The site on large ribosomal subunit protein bL21 poses a mixed chemical problem. It is built mostly of strands, where nonpolar side chains that favor burial lie among charged residues and backbone groups that need polar partners once water is displaced. The binder is a 125-residue nanobody. All structures and binding outcomes here come from computed models of the complex, not from measurement.

Target sequence: MSYAVIVTGGKQYKVAPGEYLKIEKLEIATGESVTFDRVLLVANGDDVNIGAPVVAGATVVAEVISQGRHDKVRIIKFRRRKHHMKRMGHRQWYTEIKITGIQA

Starting binder: QVQLQESGGGLVQAGGSLRLSCTTSGFTSDDYLLSWFRQAPGEEREFVGAIFTRSGKTYYADSVKGRFTISRDNAKNTFYLQMNSLKTEDTAVYYCAALDLSLPSGSPEPLKSYWGQGTQVTVSS

The predicted pose of the binder on its target:
Amino acid sequence: MSYAVIVTGGKQYKVAPGEYLKIEKLEIATGESVTFDRVLLVANGDDVNIGAPVVAGATVVAEVISQGRHDKVRIIKFRRRKHHMKRMGHRQWYTEIKITGIQA
Amino acid sequence: QVQLQESGGGLVQAGGSLRLSCTTSGFTSDDYLLSWFRQAPGEEREFVGAIFTRSGKTYYADSVKGRFTISRDNAKNTFYLQMNSLKTEDTAVYYCAALDLSLPSGSPEPLKSYWGQGTQVTVSS
């Protein structure tokens, strides 16, 4: 049971091989690989490497699956959803990735 | 709301000992990585050590192994950094931090992290 914690877009994500997640948009084409070199920790069962601030030499490799936008989150009590449909550019963009490996 | 507060910093002579405390509140799970970091002026923040709340397992930076020990007192919602055999290079602002690990891997939301305000430790020769 291996996982890593990566930093991308100023945010921290817990990831494992084979998993999908949506992160802050990256300018990388669908189908291409991305490598995350800011890895705060890597856990392999009981063996944990904790970085200071990052684990030296550790990377997480992923494939870009899609580029998209998050659904609107209603942050007020009135028709922001209807209003938001007219403001498509205000939705947060994301990149969906598939984690292909953790190399520590 | 998760809050952390450090205490116990001060001035100590080289070779001496000091215990820092981090009082925690508002934890929503039992799955946190509780850490100590330090930062000297003009330097990057440096990892000192950590404890996993669920397993109790501890980890230390090489520079402090054998000299520093992390422990917890769950009844007081506090974890500690016992610093022994202090050196002048241990002089820094020490921060406690918590990383919430309770989300499953692959969760669309980022992990939440929380930081204390810092406490000064000064080791004189």

Numbering runs sequentially along each chain, without an antibody scheme. At the start, binder Leu33, Phe47, Phe52 and Tyr59 cover a nonpolar patch made of target Val48, Ile50 and Ala52. The binder's third hypervariable loop, CDR3, lies along target Lys11 to Val15 and reaches Val5 and Glu19. Each variant is made from the baseline, the best design at that point.

The Leu101Glu variant, altered in CDR3, is predicted to engage the target about as strongly as the baseline does. Glutamate keeps the backbone hydrogen bond to target Lys14 and adds a salt bridge to it, plus a hydrogen bond to target Tyr3. The cost of stripping water from a carboxylate may offset these gains. Leucine stays.

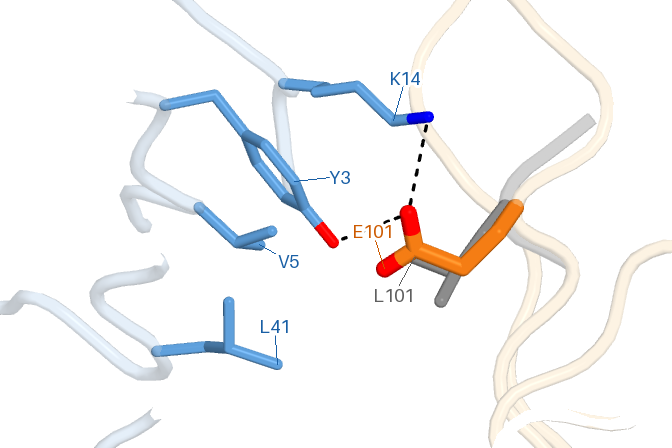
Leu101Glu, with the old side chain gray, the new one orange, and target Tyr3, Val5, Lys14 and Leu41 blue. Here and below, any dashes link polar atoms that lie close in one sampled model; the text counts only contacts that most of the models share.

Put simply, Lys57His in CDR2 is expected to leave the binder sticking much as before. Lysine hydrogen bonds to the backbone of target Asp46, whereas histidine only grazes that residue. The bond appears to be worth little, and the baseline stands.

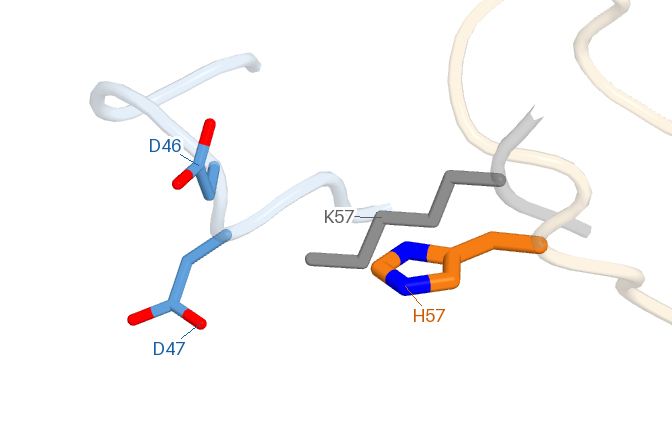
Lys57His beside target Asp46 and Asp47.

With Gly106Leu in CDR3, modelled engagement likely remains steady. Glycine's backbone hydrogen bonds to target Glu19 and to the backbone of target Lys14. Leucine trades both bonds for packing against Glu19, and binder Lys57 loses its bond to target Asp46. The added packing may compensate, but the substitution is not kept.

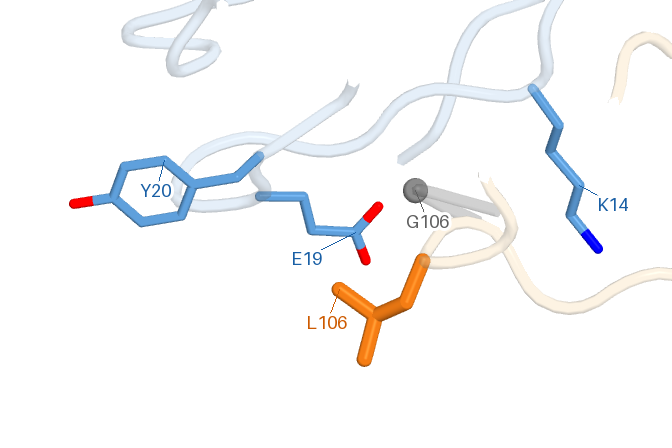
Gly106Leu with target Lys14, Glu19 and Tyr20.

For Leu103Lys, also in CDR3, the computed consequence is that binding holds. Leucine makes marginal contact with target Lys14, while the lysine reaches it through a backbone hydrogen bond. The new charged group finds no partner, which may be why nothing is gained. The baseline is unchanged.

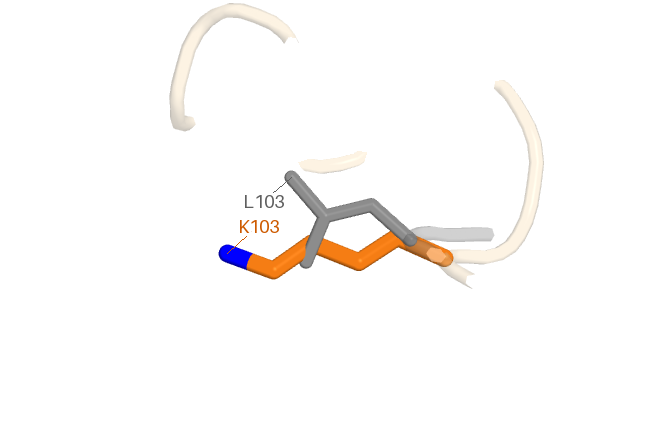
Leu103Lys, with no target residue near enough to be drawn.

Variant Phe52Leu, in CDR2, is predicted to be affinity-enhancing. Both side chains rest against target Val48, so the contacts alone do not explain the gain. A smaller aliphatic group may fit beside the branched valine more comfortably than a rigid ring does. This variant becomes the baseline.

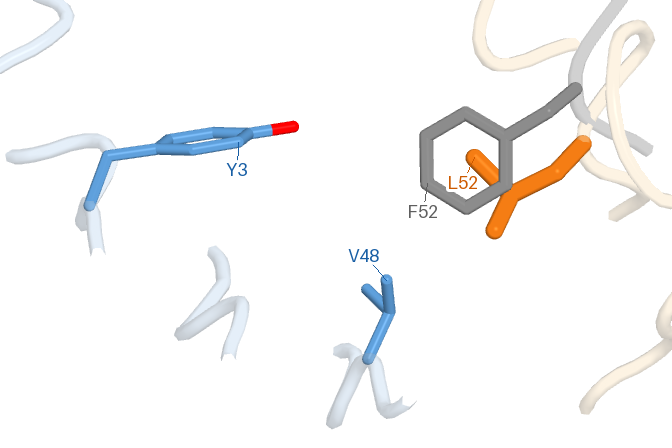
Phe52Leu with target Tyr3 and Val48.

Swapping in Leu111Glu in CDR3 is expected to give a weaker binder. Leucine sits against target Val5, Gln12 and Lys14 and pairs its backbone with that of Gln12. Glutamate holds none of these contacts, and the nanobody repositions. Binder Ser35 and Phe37 now meet Gln12, binder Phe47 moves from target Ala52 to Leu40, and binder Leu33 and Leu52 leave target Ile50 and Val48. A charge probably cannot settle where leucine was buried, and leucine is retained.

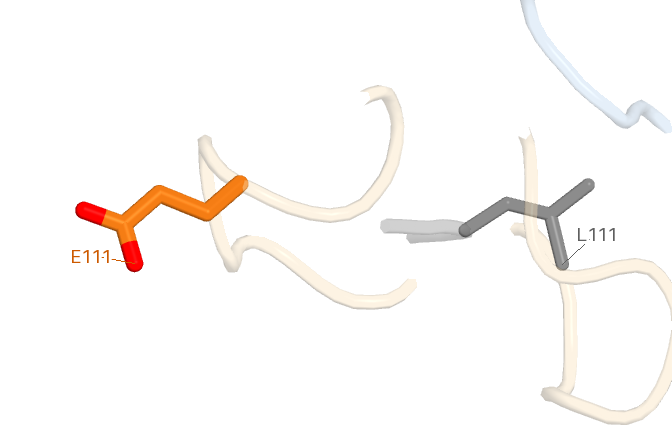
Leu111Glu, with the old binder laid onto the new pose and no target residue close enough to draw.

The Leu33Arg variant, altered in CDR1, engages the target about as strongly as the baseline in the model. Arginine preserves the contact with target Ile50, plausibly through the hydrocarbon part of its side chain, and binder Leu101 picks up contact with target Leu41. The substitution is not carried forward.

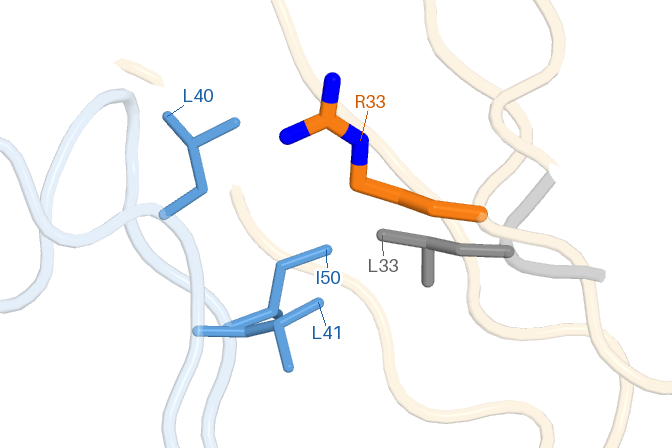
Leu33Arg with target Leu40, Leu41 and Ile50.

In short, Lys57Ser leaves the predicted grip about as it was. In this baseline the lysine only brushes target Asp46, Asp47 and Val48, so little seems to be lost when the shorter serine makes no lasting contact. Binder Leu101 again gains contact with target Leu41. Lysine stays.

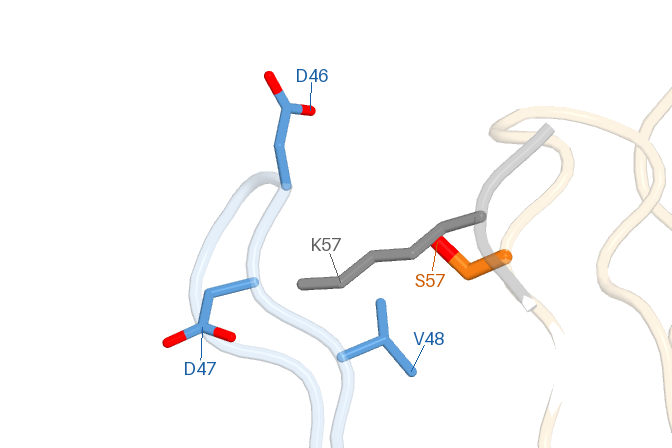
Lys57Ser with target Asp46, Asp47 and Val48.

The Leu103Ser variant's computed engagement likely stays level. Leu103 has a backbone hydrogen bond to target Lys14 in the current baseline, and serine keeps it. Since leucine, lysine and serine fare alike, the side chain here probably matters little. The baseline stands.

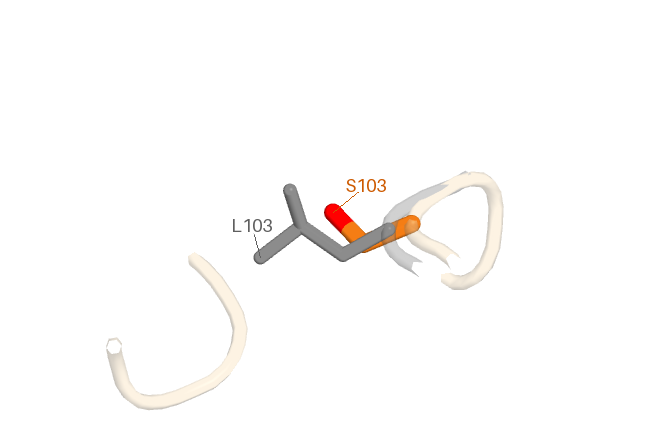
Leu103Ser, with no target residue within drawing distance.

For Leu99Phe in CDR3, the prediction is that binding worsens greatly. Leucine only skims target Val5 and Gln12, yet with phenylalanine the binder cannot be placed reliably on the target, so there are no new contacts to interpret. The ring may crowd the interface or disturb the shape of the loop. Leucine is kept.

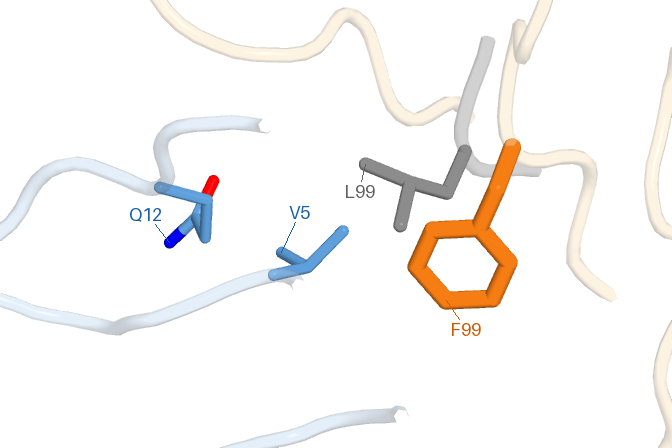
Leu99Phe with target Val5 and Gln12.

Variant Pro108Asp, in CDR3, is computed to be strongly affinity-enhancing. Proline has only a glancing contact with target Tyr13. Aspartate instead lies against target Lys22 and hydrogen bonds to its backbone, plausibly giving the loop an anchor on another strand. The nearby positive charge may also suit it, although no salt bridge is seen. Binder Leu101 gains contact with target Leu41, but that also happens in neutral variants and is unlikely to explain the gain. The baseline now carries Phe52Leu and Pro108Asp.

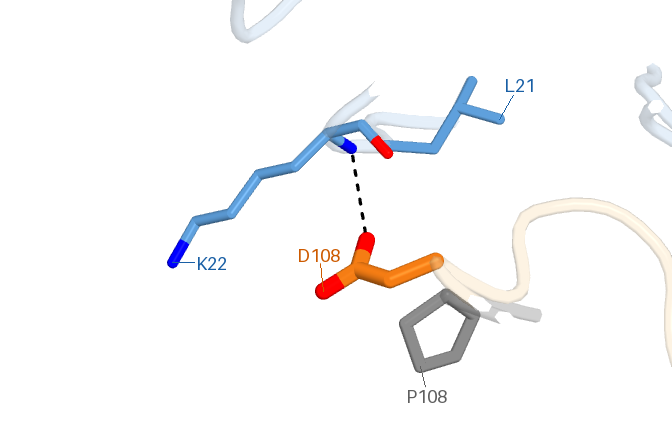
Pro108Asp with target Leu21 and Lys22.

Introducing Ser105Lys in CDR3 leaves a binder that is predicted to be weaker. Serine fits against target Lys14 and Val15 and hydrogen bonds to Glu19. Lysine contacts target Tyr3, Lys14 and Ala16 but forms no salt bridge with Glu19, and binder Gly106 loses its own bond to that glutamate. A short hydroxyl seems better placed here than a long cation beside the target's lysine. Serine stays.

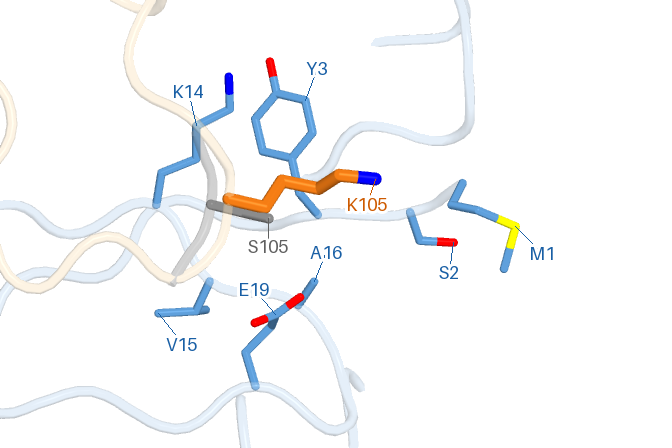
Ser105Lys among target residues including Tyr3, Lys14, Val15, Ala16 and Glu19.

The Leu101Trp variant is modelled as engaging the target less strongly than the baseline does. Tryptophan keeps leucine's contact with target Leu41 and spreads over Tyr3, Val5 and Lys14, but the backbone hydrogen bond to Lys14 disappears. Target Val48 also loses its packing with binder Leu52 and the hydrogen bond its backbone now makes with binder Tyr59. The bulky ring may win local contact by prying up another part of the interface, and it is not kept.

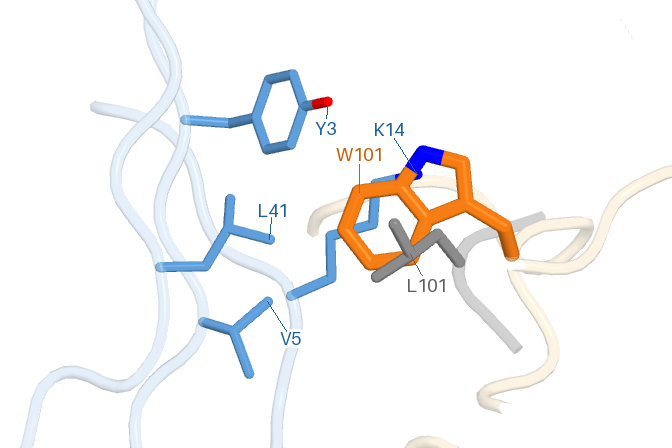
Leu101Trp with target Tyr3, Val5, Lys14 and Leu41.

Put simply, Gly106Ser makes the modelled binder stick less tightly. Serine retains the backbone pairing with target Lys14, still hydrogen bonds to target Glu19 and adds packing against it, so the contacts do not account for the loss. Nor is size a sufficient reason, since the larger leucine is tolerated in the starting design. Glycine remains.

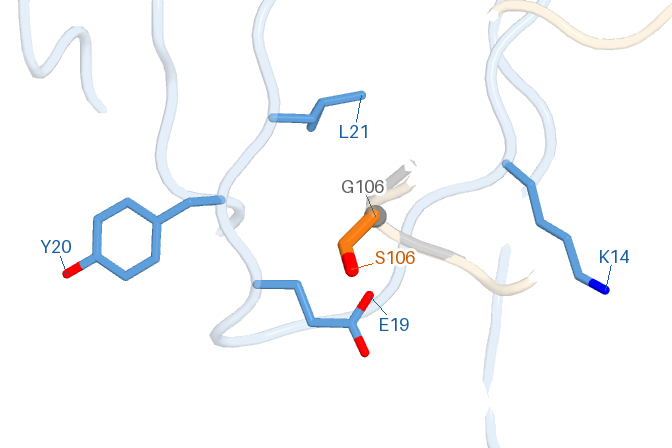
Gly106Ser with target Lys14, Glu19, Tyr20 and Leu21.

With Lys57Ser, now made on the baseline containing Asp108, predicted engagement likely remains steady. Lysine's faint contact with target Asp47 gives way to a serine with no persistent partner. This agrees with the other results at this position, and the baseline is unchanged.

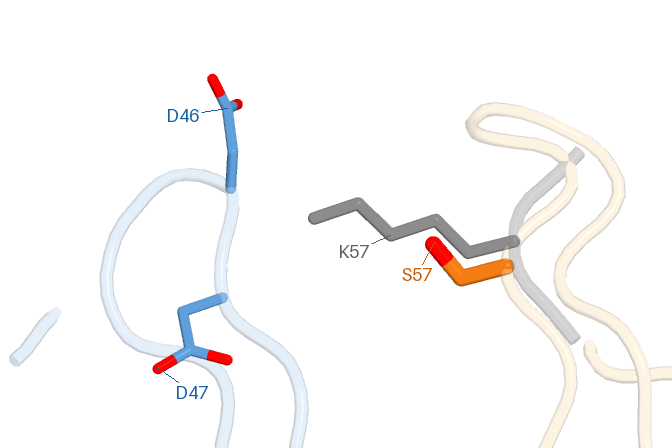
Lys57Ser with target Asp46 and Asp47.

For Leu99His, the computed consequence is that binding worsens sharply. Histidine gives up leucine's light contacts with target Val5 and Gln12, and binder Leu111 comes away from target Lys14. Both a nonpolar ring and a polar one do badly here, suggesting that leucine's shape supports the neighboring interface. Leucine stays.

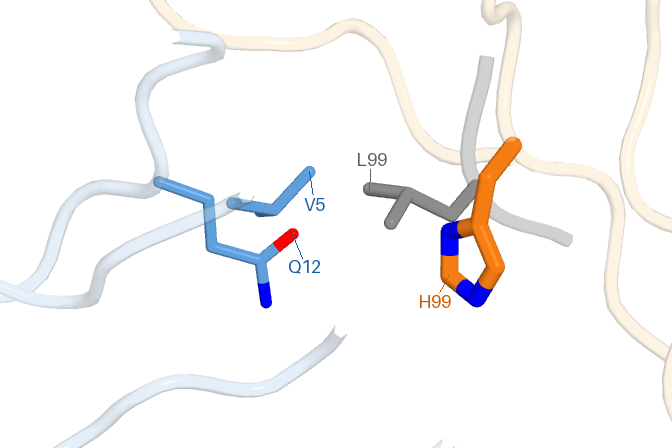
Leu99His with target Val5 and Gln12.

Variant Leu111Gln is predicted to be strongly affinity-lowering. Glutamine loses the packing with target Val5, Gln12 and Lys14 along with the backbone pairing to Gln12. The nanobody moves as it does with glutamate, trading contacts at target Val48, Ile50 and Ala52 for framework contacts at Gln12 and Leu40. Because glutamine is neutral, the shared problem is more likely the loss of a nonpolar anchor than charge alone. The baseline stands.

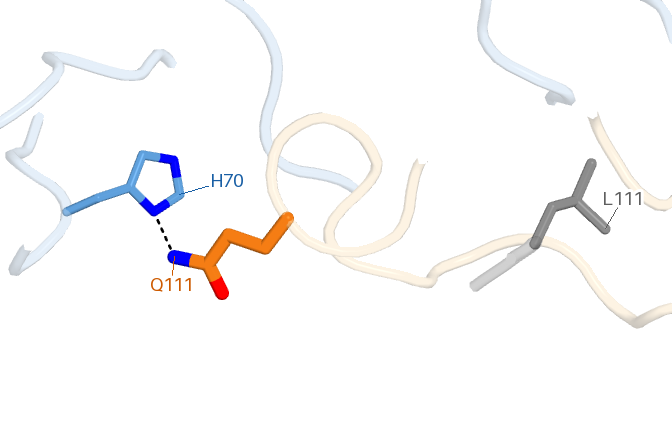
Leu111Gln, with the old binder laid onto the new pose and target His70 drawn.

Swapping in Pro110Ser in CDR3 is expected to leave a far weaker binder. Proline nestles against target Lys11 and Tyr13, whereas serine finds no stable contact. The nanobody settles differently, with binder Ser35 and Phe37 meeting target Gln12, and Phe37 also reaching target Val7. Binder Leu33, Phe47 and Leu52 release target Ile50, Ala52 and Val48, respectively. Proline probably supplies both a nonpolar surface and a backbone restraint next to Leu111, and it is retained.

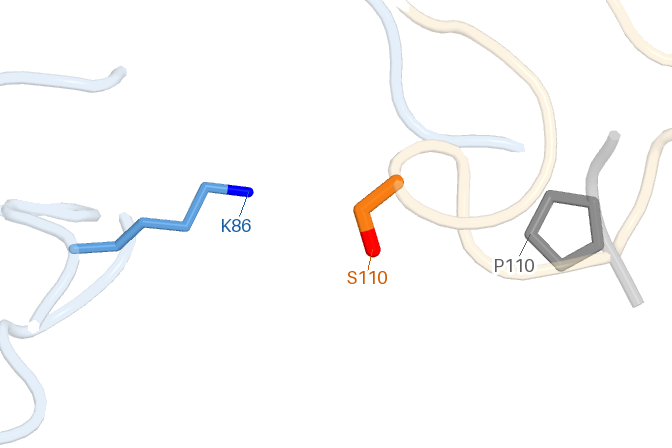
Pro110Ser, with the old binder laid onto the new pose and target Lys86 drawn.

The best design overall carries Phe52Leu and Pro108Asp. It is predicted to bind far better than the starting nanobody, with moderate confidence in the modelled interface.

Final binder: QVQLQESGGGLVQAGGSLRLSCTTSGFTSDDYLLSWFRQAPGEEREFVGAILTRSGKTYYADSVKGRFTISRDNAKNTFYLQMNSLKTEDTAVYYCAALDLSLPSGSDEPLKSYWGQGTQVTVSS

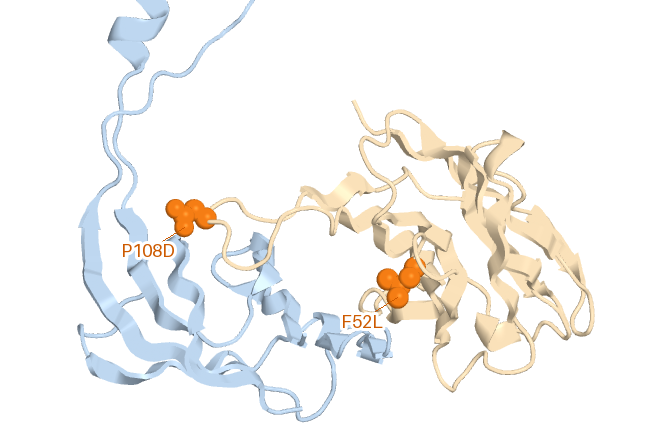
The whole final complex, with the target pale blue, the binder pale orange, and the Phe52Leu and Pro108Asp side chains as orange spheres.

Against this target, the predictions favor a CDR3 that combines nonpolar anchors with short polar side chains. Binder Pro110 and Leu111 supply the anchors, against target Val5 and the stretch from Lys11 to Lys14, with binder Leu99 apparently in support. Binder Ser105 hydrogen bonds to target Glu19, and binder Asp108 to the backbone of target Lys22. The backbones of binder Leu101, Leu103 and Gly106 hold target Lys14. On the patch formed by target Val48, Ile50 and Ala52, the models prefer leucine to phenylalanine at binder position 52, alongside Leu33, Phe47 and Tyr59.

Binder positions 33, 57 and 103 tolerate the substitutions tried, as position 101 does glutamate, but without predicted benefit. The predictions argue against polar replacements at 110 and 111, rings at 99, tryptophan at 101, lysine at 105 and serine at 106. They favor side chains that let the binder stay seated on both the Lys14 strand and the nonpolar patch at once.